Biochemist: What surface does this nanobody cover on its target, a coiled coil domain-containing protein from Pseudomonadota?

The target is: MADLEHYKAKLNAQLDEWKADLDKMRAKADSKSADARKEMNESIEALESKLAQGRSKLEELRGASTEAFESMRAGANNAWDSIKEAFDKAKSKF

The starting binder is: DVQLQESGGGLVQAGGSLRLSCAASGSVSLIASMGWWRQAPGKEREFVARIYDNGGTALADSVKGRFTISIDSAENTLALQMNRLKPEDTAVYYCFAIAPRKYWGQGTQVTVSS

Computed backbone of the complex, before any changes:
């Protein structure tokens, strides 16, 4: 019970940090010429998709029974790893 | 899933104005951004404008100062106000949304006569 709540809180905090990173990337792209913005906008769209997938996964966890907790944990960890990798890869373009 | 329905297209003289609307329904809480692309006959689809979930906007350089993008979040309706229209703005205008995948509307025709 307490472990599940701490786990969900940790996942949510990471989404909030990535959302802040995304908002900074959006602002940087807006300051660029049209040609430079095209590749940056493609990266932004991909990160938007990853964050939305993460939010959807977190809602699944919030609705899950405690019996389902361990079976969902690996999938959530994999999803968060995928989001982290996407943000790390995109950083060089910003 | 998200469904998008455009409206407001039509025929207008150069210098005129037109307002496009795009109503979103379905899983709208997952929308990260919405926007508009356009496609003129024989050309590739090109970006026009987008609005983010933080209220920020981006517009193509060719439409800055003439087009304004906005959203009525209570009705989940995206709008594109198009002023000082030029014949080169003639195209089918497509609404899109990221939620989490990319969704497209069916398009609305805008024709600007000289």
């Amino acid at each position: 019970m307490a472990d599940l709540e701490h786990y969900k809180a940790k996942l949510n905090a990471q989404l909030d940090e990535w959302k802040a990173d995304l908002d900074k990337m959006r602002a940087k792209a807006d300051s660029k010429s049209a040609d430079a913005r095209k590749e940056m906008n493609e990266s932004i769209e991909a990160l938007e998709s990853k964050l939305a997938q993460g939010r959807s996964k977190l809602e699944e966890l919030r609705g899950a029974s405690t019996e389902a907790f361990e079976s969902m944990r690996a999938g959530a960890n994999n999803a968060w790893d995928s989001i982290k990798e996407a943000f790390d890869k995109a950083k060089s373009k910003f | 899933d998200v469904q998008l329905q455009e409206s407001g297209g039509g025929l207008v003289q150069a210098g005129g104005s037109l307002r496009l609307s795009c109503a979103a329904s379905g899983s709208v809480s997952l929308i990260a951004s919405m926007g508009w692309w356009r496609q003129a006959p024989g050309k590739e689809r090109e970006f026009v404008a987008r609005i983010y979930d933080n209220g920020g906007t981006a517009l193509a350089d060719s439409v800055k100062g003439r087009f304004t993008i906005s959203i009525d979040s209570a009705e989940n309706t995206l709008a594109l106000q198009m002023n000082r229209l030029k014949p080169e703005d003639t195209a089918v205008y497509y609404c899109f949304a990221i939620a989490p995948r990319k969704y497209w509307g069916q398009g609305t025709q805008v024709t600007v006569s000289s």

Structural biologist: It covers a highly charged helical surface, including the target's Lys19, Asp23 and Arg26 along one stretch and Glu45, Glu48, Ser49 and Ala52 along another. Numbering runs sequentially along each chain, without an antibody scheme. All structures and binding effects here are computed, with none tested experimentally.

Biochemist: What's the verdict on S29Q/S33N/N54W?

Structural biologist: Unfavourable, with far weaker predicted binding. In the starting binder, Ser33 in CDR1 hydrogen-bonds to target Glu48 and Asn54 in CDR2 to target Asp23, while Ser29 has no stable partner. The mutant cannot be placed reliably. Disturbing those bonds may be responsible, but no single mutation can be blamed.

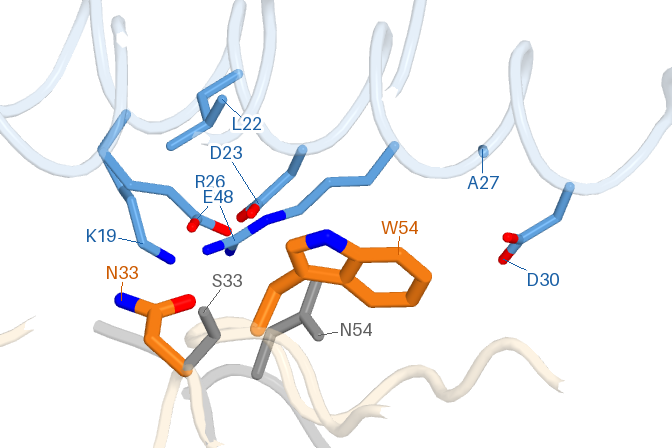
N54W and S33N overlaid on the earlier pose near target Asp23 and Glu48, with old side chains gray, new ones orange and target residues blue. These views use one predicted model apiece and draw its polar contacts as dashes; the text counts only contacts that most of the models share.

Biochemist: True or false: the I31E mutant binds less tightly than the starting design.

Structural biologist: True, it is predicted to bind less tightly. Unlike the unengaged isoleucine, this CDR1 glutamate forms a salt bridge with target Arg55 and a backbone hydrogen bond to Arg26. However, binder Ala32 loses its hold on target Arg26 and Glu48, which may outweigh the gain.

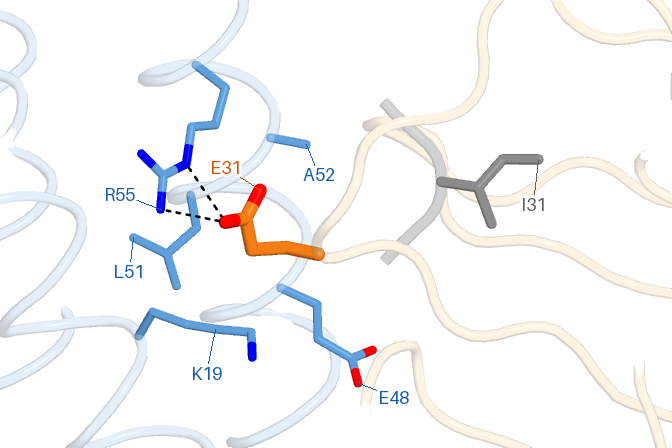
I31E near target Lys19, Leu51 and Arg55, with the old binder overlaid on the new pose.

Biochemist: What happens to affinity with L30R/F96L/I98V?

Structural biologist: Predicted affinity falls sharply, and no dependable binding mode emerges. The binder's Leu30 and Phe96 only graze the target, whereas Ile98 in CDR3 rests against target Glu45, Glu48 and Ser49. Valine might loosen that packing, though its effect isn't isolated.

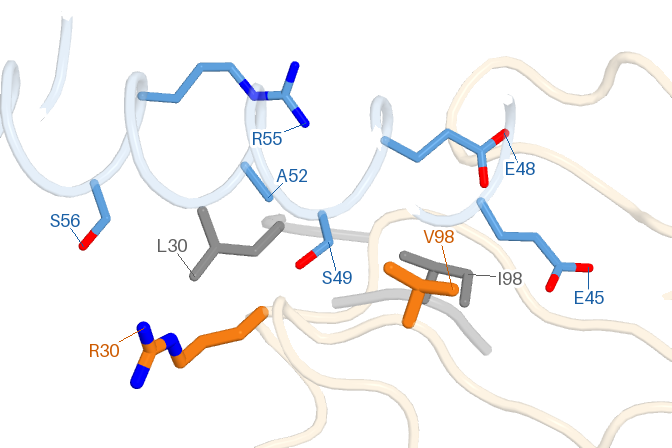
I98V and L30R with target Glu45, Glu48, Ser49 and Arg55.

Biochemist: Were the binder to carry R50S, how would it fare?

Structural biologist: Likely worse, by prediction. Arg50 in CDR2 forms salt bridges with target Glu45 and Glu48. Serine, short and uncharged, keeps no lasting contact, and the binder docks differently.

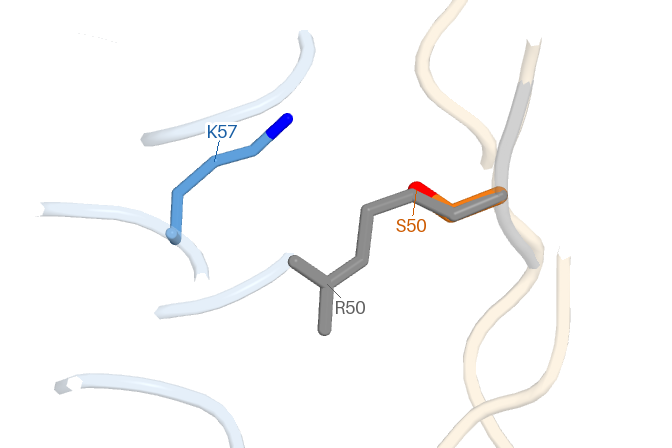
R50S and target Lys57, with the old binder overlaid on the new pose.

Biochemist: What's the verdict on V28T?

Structural biologist: Neutral, with predicted binding essentially unchanged. Neither side chain at this CDR1 position engages the target consistently, and the mutation isn't kept.

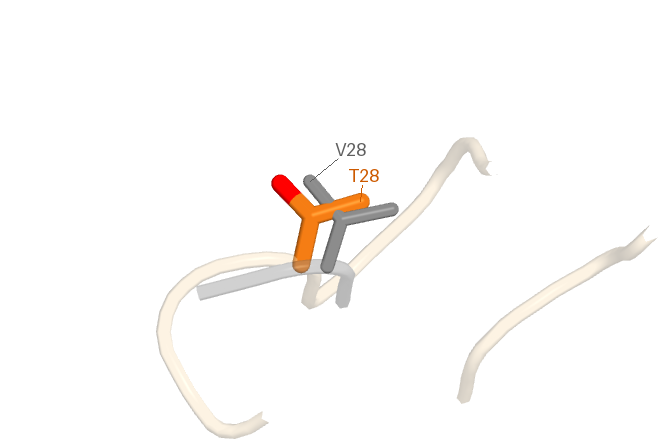
V28T, with no target residue near enough to draw.

Biochemist: True or false: R50N weakens binding.

Structural biologist: True, and the predicted loss is large, leaving no trustworthy placement. Like serine, asparagine cannot reproduce arginine's charge pairing with target Glu45 and Glu48, suggesting that reach and positive charge matter here.

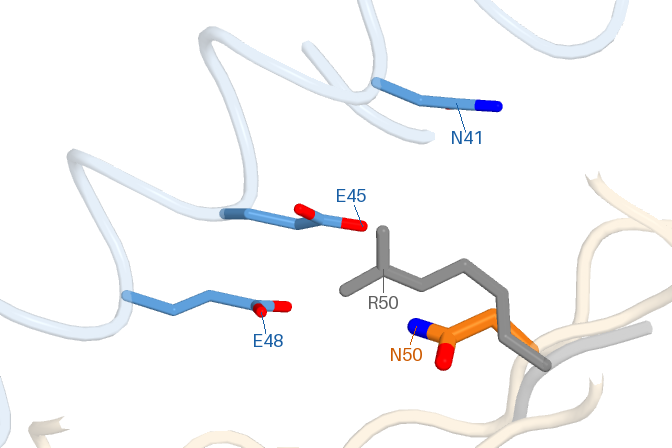
R50N with target Asn41, Glu45 and Glu48.

Biochemist: What happens to affinity when S29Y/A32F/R101S is introduced?

Structural biologist: Predicted affinity rises greatly, making this the current lead. In CDR1, Phe32 retains alanine's backbone hydrogen bond to target Arg26 and extends its packing beyond Glu48 to Lys19, Leu51, Ala52 and Arg55. Such a ring can cover both nonpolar residues and the carbon stems of charged ones.

Binder Tyr29 newly lies against target Arg55 and Glu59, with a backbone bond to Arg55, and binder Leu30 settles onto target Ala52 and Arg55. In CDR3, R101S gives up only a faint contact with target Ser49. Fuller CDR1 packing plausibly explains the gain, though the mutations arrive together.

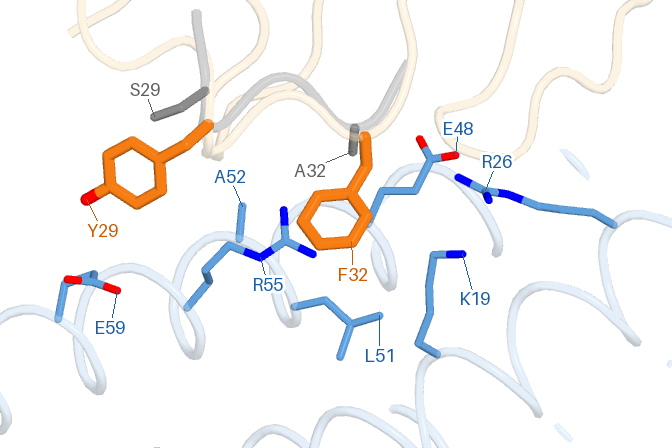
A32F and S29Y with target Lys19, Leu51, Arg55 and Glu59.

Biochemist: How would F32L/A58Y fare against the current lead?

Structural biologist: It is expected to be on par, so the lead stays. Binder Leu32 packs less widely, against target Glu48 and Leu51, and binder Tyr29 loses its backbone bond. In possible compensation, CDR2's Tyr58 reaches target Arg37, where alanine had no partner, and binder Arg50 gains a salt bridge to target Glu48.

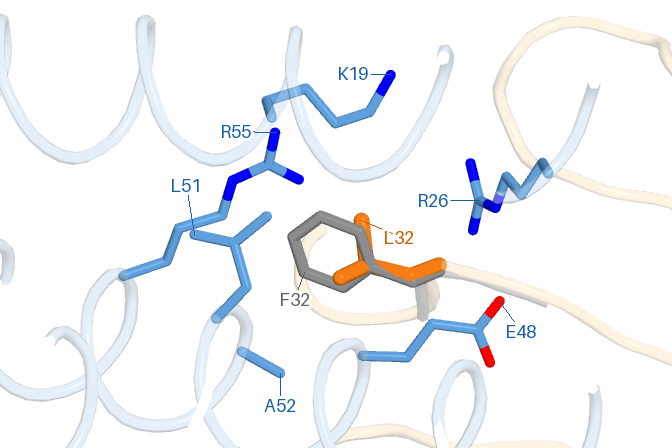
F32L with target Arg26, Glu48 and Leu51.

Biochemist: And the verdict on S33K/F96Y?

Structural biologist: Unfavourable, with much weaker modelled binding. Binder position 33 trades its hydrogen bond to target Glu48 for a salt bridge to Glu45. The binder shifts, and its Ile98 leaves target Ser49. Binder position 96 stays unengaged either way. A new charge pair apparently need not repay a disturbed fit.

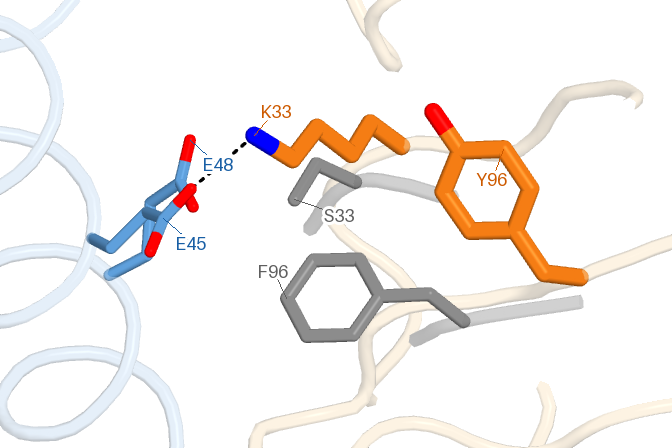
S33K and F96Y with target Glu45 and Glu48.

Biochemist: True or false: the F32K mutant binds less tightly than the current lead.

Structural biologist: True, according to the prediction. Lysine still lies against target Glu48, Leu51 and Ala52 but loses Lys19 and Arg55, and binder Tyr29's backbone bond goes too. A flexible, positive side chain probably suits those positive neighbours less well than a ring.

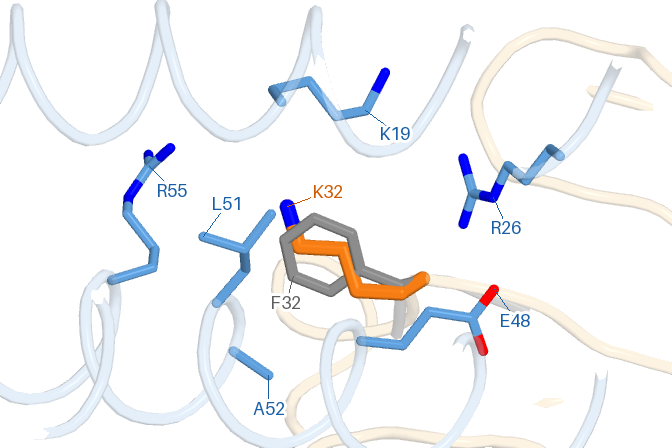
F32K with target Lys19, Glu48, Leu51 and Arg55.

Biochemist: What does Y29E/L30S/R50L do to affinity?

Structural biologist: Computed affinity falls steeply. The binder's Glu29 and Ser30 merely brush target Arg55 and Ala52, where their predecessors packed, and its Leu50 loses arginine's light touch on target Asn41. The pose shifts, and binder Asp53 gains a salt bridge to target Arg55. Lost CDR1 packing may contribute to the decline.

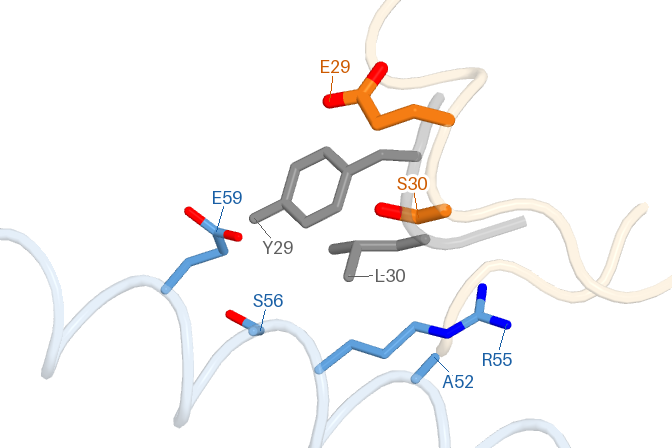
L30S and Y29E with target Ala52, Arg55, Ser56 and Glu59.

Biochemist: Were the binder to carry Y29Q, how would it compare?

Structural biologist: Likely level with the current lead in predicted binding, and it isn't adopted. Glutamine preserves the backbone bond to target Arg55 and hydrogen-bonds to Glu59, so a ring seems dispensable here. Elsewhere, binder Leu30 loses target Ala52, while binder Arg50 gains a hydrogen bond to target Asn41.

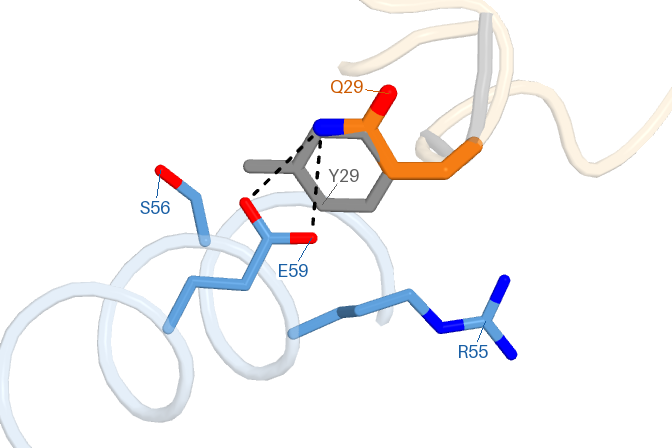
Y29Q with target Arg55, Ser56 and Glu59.

Biochemist: What's the verdict on Y52I?

Structural biologist: Strongly unfavourable for predicted binding, with no reliable docking. Tyr52 in CDR2 leans on target Arg26 and Ile44. Aromatic rings lie well against arginine's flat end group, and branched isoleucine probably cannot supply that surface.

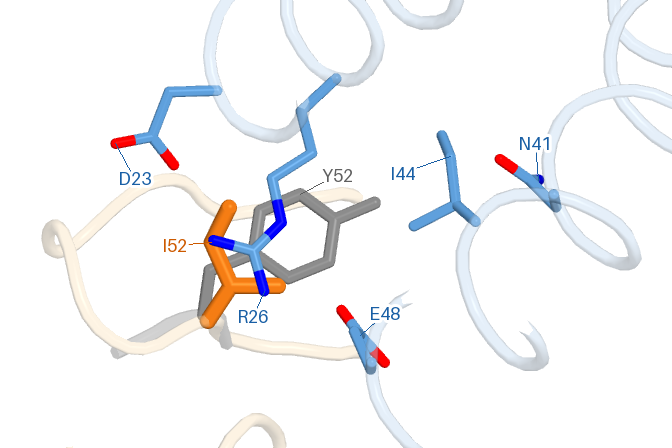
Y52I overlaid on the earlier pose near target Arg26 and Ile44.

Biochemist: True or false: Y29R/D53N loosens binding.

Structural biologist: True, modelled binding is far weaker and the placement uncertain. Asp53 in CDR2 bridges to target Lys19 and Arg26, and asparagine removes that charge. Meanwhile, binder Arg29 would put a positive charge where tyrosine meets target Arg55. Either change could hurt.

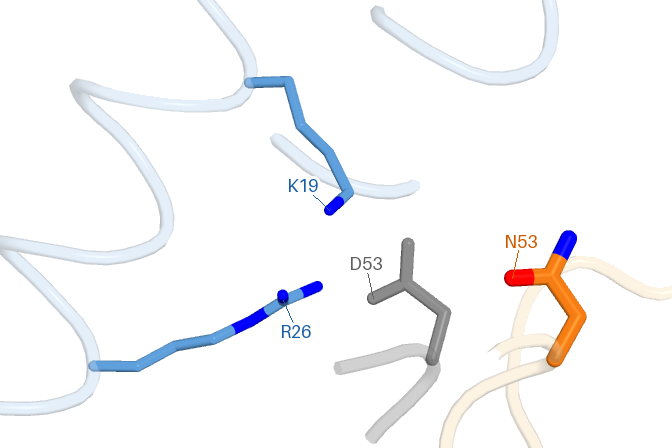
D53N with target Lys19 and Arg26.

Biochemist: What happens to affinity with Y29A/S33Y/I98R?

Structural biologist: Predicted affinity holds steady, but the binder sits differently. Its Ala29 makes a backbone bond to target Lys10 instead of Arg55, and its Tyr33 loses serine's bond to target Glu48. Binder Arg98 abandons isoleucine's patch for target Asn77 and a salt bridge with Asp81. This says little about the original site, and the lead stays.

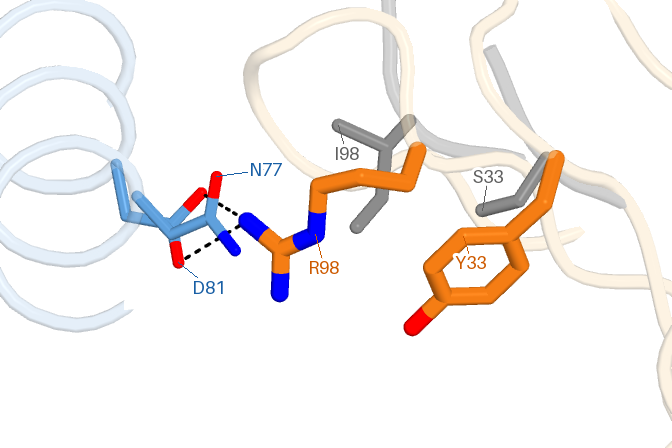
I98R and S33Y with target Asn77 and Asp81, the old binder overlaid on the new pose.

Biochemist: How would a binder carrying A58N/K102R fare?

Structural biologist: Likely better, the prediction says, and it becomes the current lead. Asn58 in CDR2 skims target Asp30 and Asn41, which alanine doesn't engage, while Arg102 in CDR3 keeps lysine's salt bridge to target Glu45. These small contact differences don't clearly explain the gain.

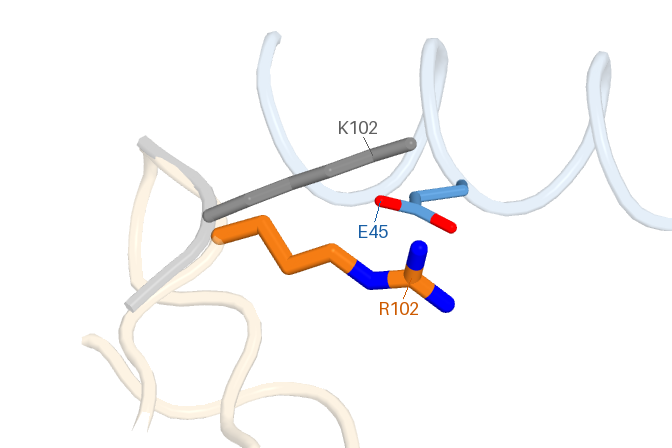
K102R with target Glu45.

Biochemist: What's the verdict on F32W?

Structural biologist: Unfavourable, with far weaker computed binding and no convincing pose. Phenylalanine fits among target Lys19, Glu48, Leu51, Ala52 and Arg55, and tryptophan's double ring may be too large for that space.

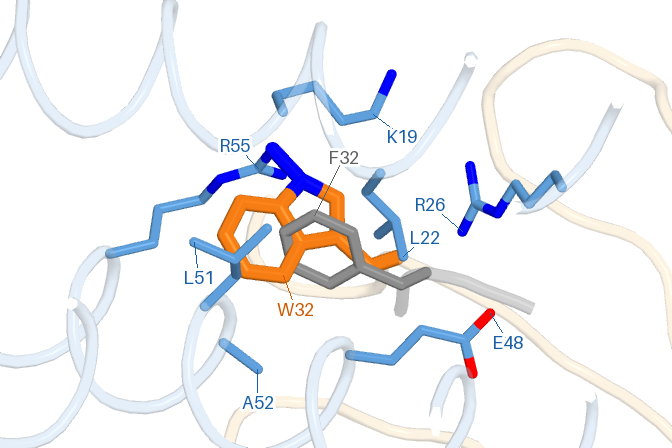
F32W with target Lys19, Leu22, Leu51 and Arg55.

Biochemist: True or false: the Y29S/F32L mutant binds less tightly than the current lead.

Structural biologist: True, far less tightly as modelled. Both binder residues leave the patch around target Arg55: serine makes a backbone bond to target Lys10, and leucine meets Tyr7 and Lys10 in a different pose. Since F32L is tolerated alongside A58Y, shrinking both CDR1 residues together may be the difficulty.

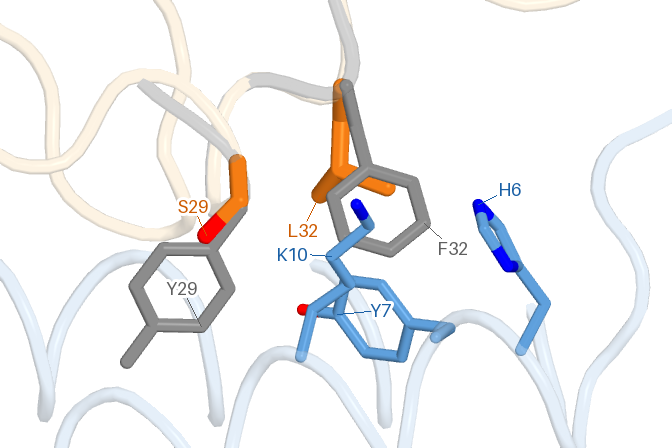
F32L and Y29S near target His6, Tyr7 and Lys10, with the old binder overlaid on the new pose.

Biochemist: What happens to affinity when P100S is introduced?

Structural biologist: Predicted affinity rises, and the mutation is kept. Pro100 in CDR3 packs against target Ser49, Ala52 and Gln53, with a backbone bond to Ser49. Serine gives up that packing and makes its backbone bond to Gln53, while binder Ala99 takes over the bond to target Ser49. Binder Arg50 also regains its salt bridge to target Glu45. Removing proline's constraint may let the loop settle more comfortably.

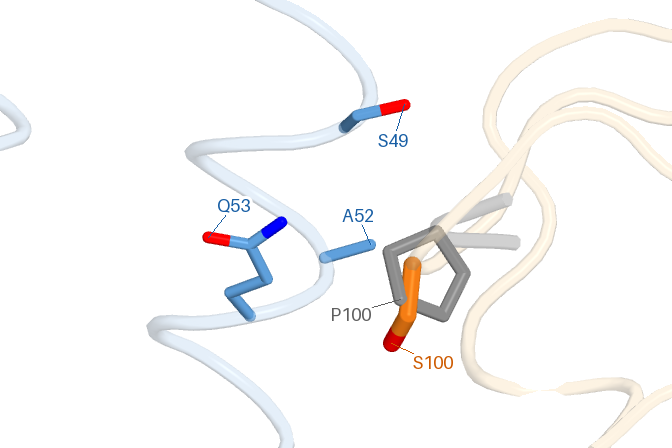
P100S with target Ser49, Ala52 and Gln53.

Biochemist: Which design comes out best overall?

Structural biologist: The one carrying S29Y/A32F/A58N/P100S/R101S/K102R. It is predicted to bind far better than the start, with a confidently modelled interface.

Its sequence is: DVQLQESGGGLVQAGGSLRLSCAASGSVYLIFSMGWWRQAPGKEREFVARIYDNGGTNLADSVKGRFTISIDSAENTLALQMNRLKPEDTAVYYCFAIASSRYWGQGTQVTVSS

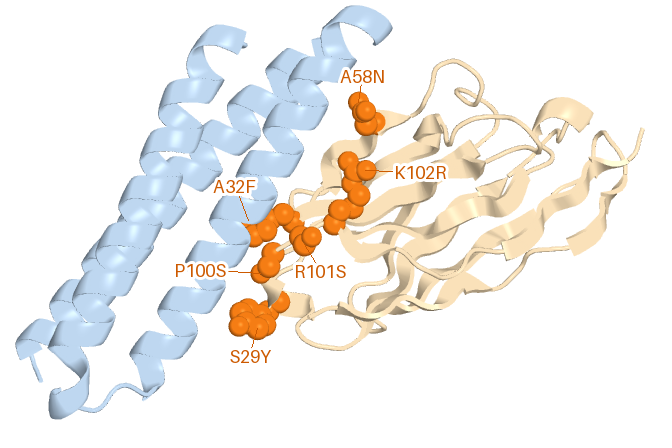
The whole final complex, with the target pale blue, the binder pale orange and side chains that differ from the start as orange spheres.

Biochemist: So what does this target want from a binder?

Structural biologist: In CDR1, the predictions favour well-sized packing around target Leu51, Ala52 and Arg55. That means phenylalanine at binder position 32, supported by Leu30 and either tyrosine or glutamine at 29. The binder's small Ser33 supplies a hydrogen bond to target Glu48.

In CDR2, they favour matching charges and an aromatic surface: Arg50 for target Glu45, Tyr52 against target Arg26, and Asp53 for target Lys19 and Arg26. The binder's Asn54 and Asn58 add hydrogen bonds to target Asp23 and Asp30, respectively. In CDR3, they favour serine over proline at 100, with Ile98 packing and Arg102 pairing at target Glu45. Several of these preferences rest on combined mutations, so the clearest evidence concerns binder positions 32, 50, 52 and 100.

They disfavour lysine or tryptophan at binder position 32, glutamate at 31, short neutral residues at 50 and isoleucine at 52. They also argue against adding a salt bridge at the expense of the surrounding fit.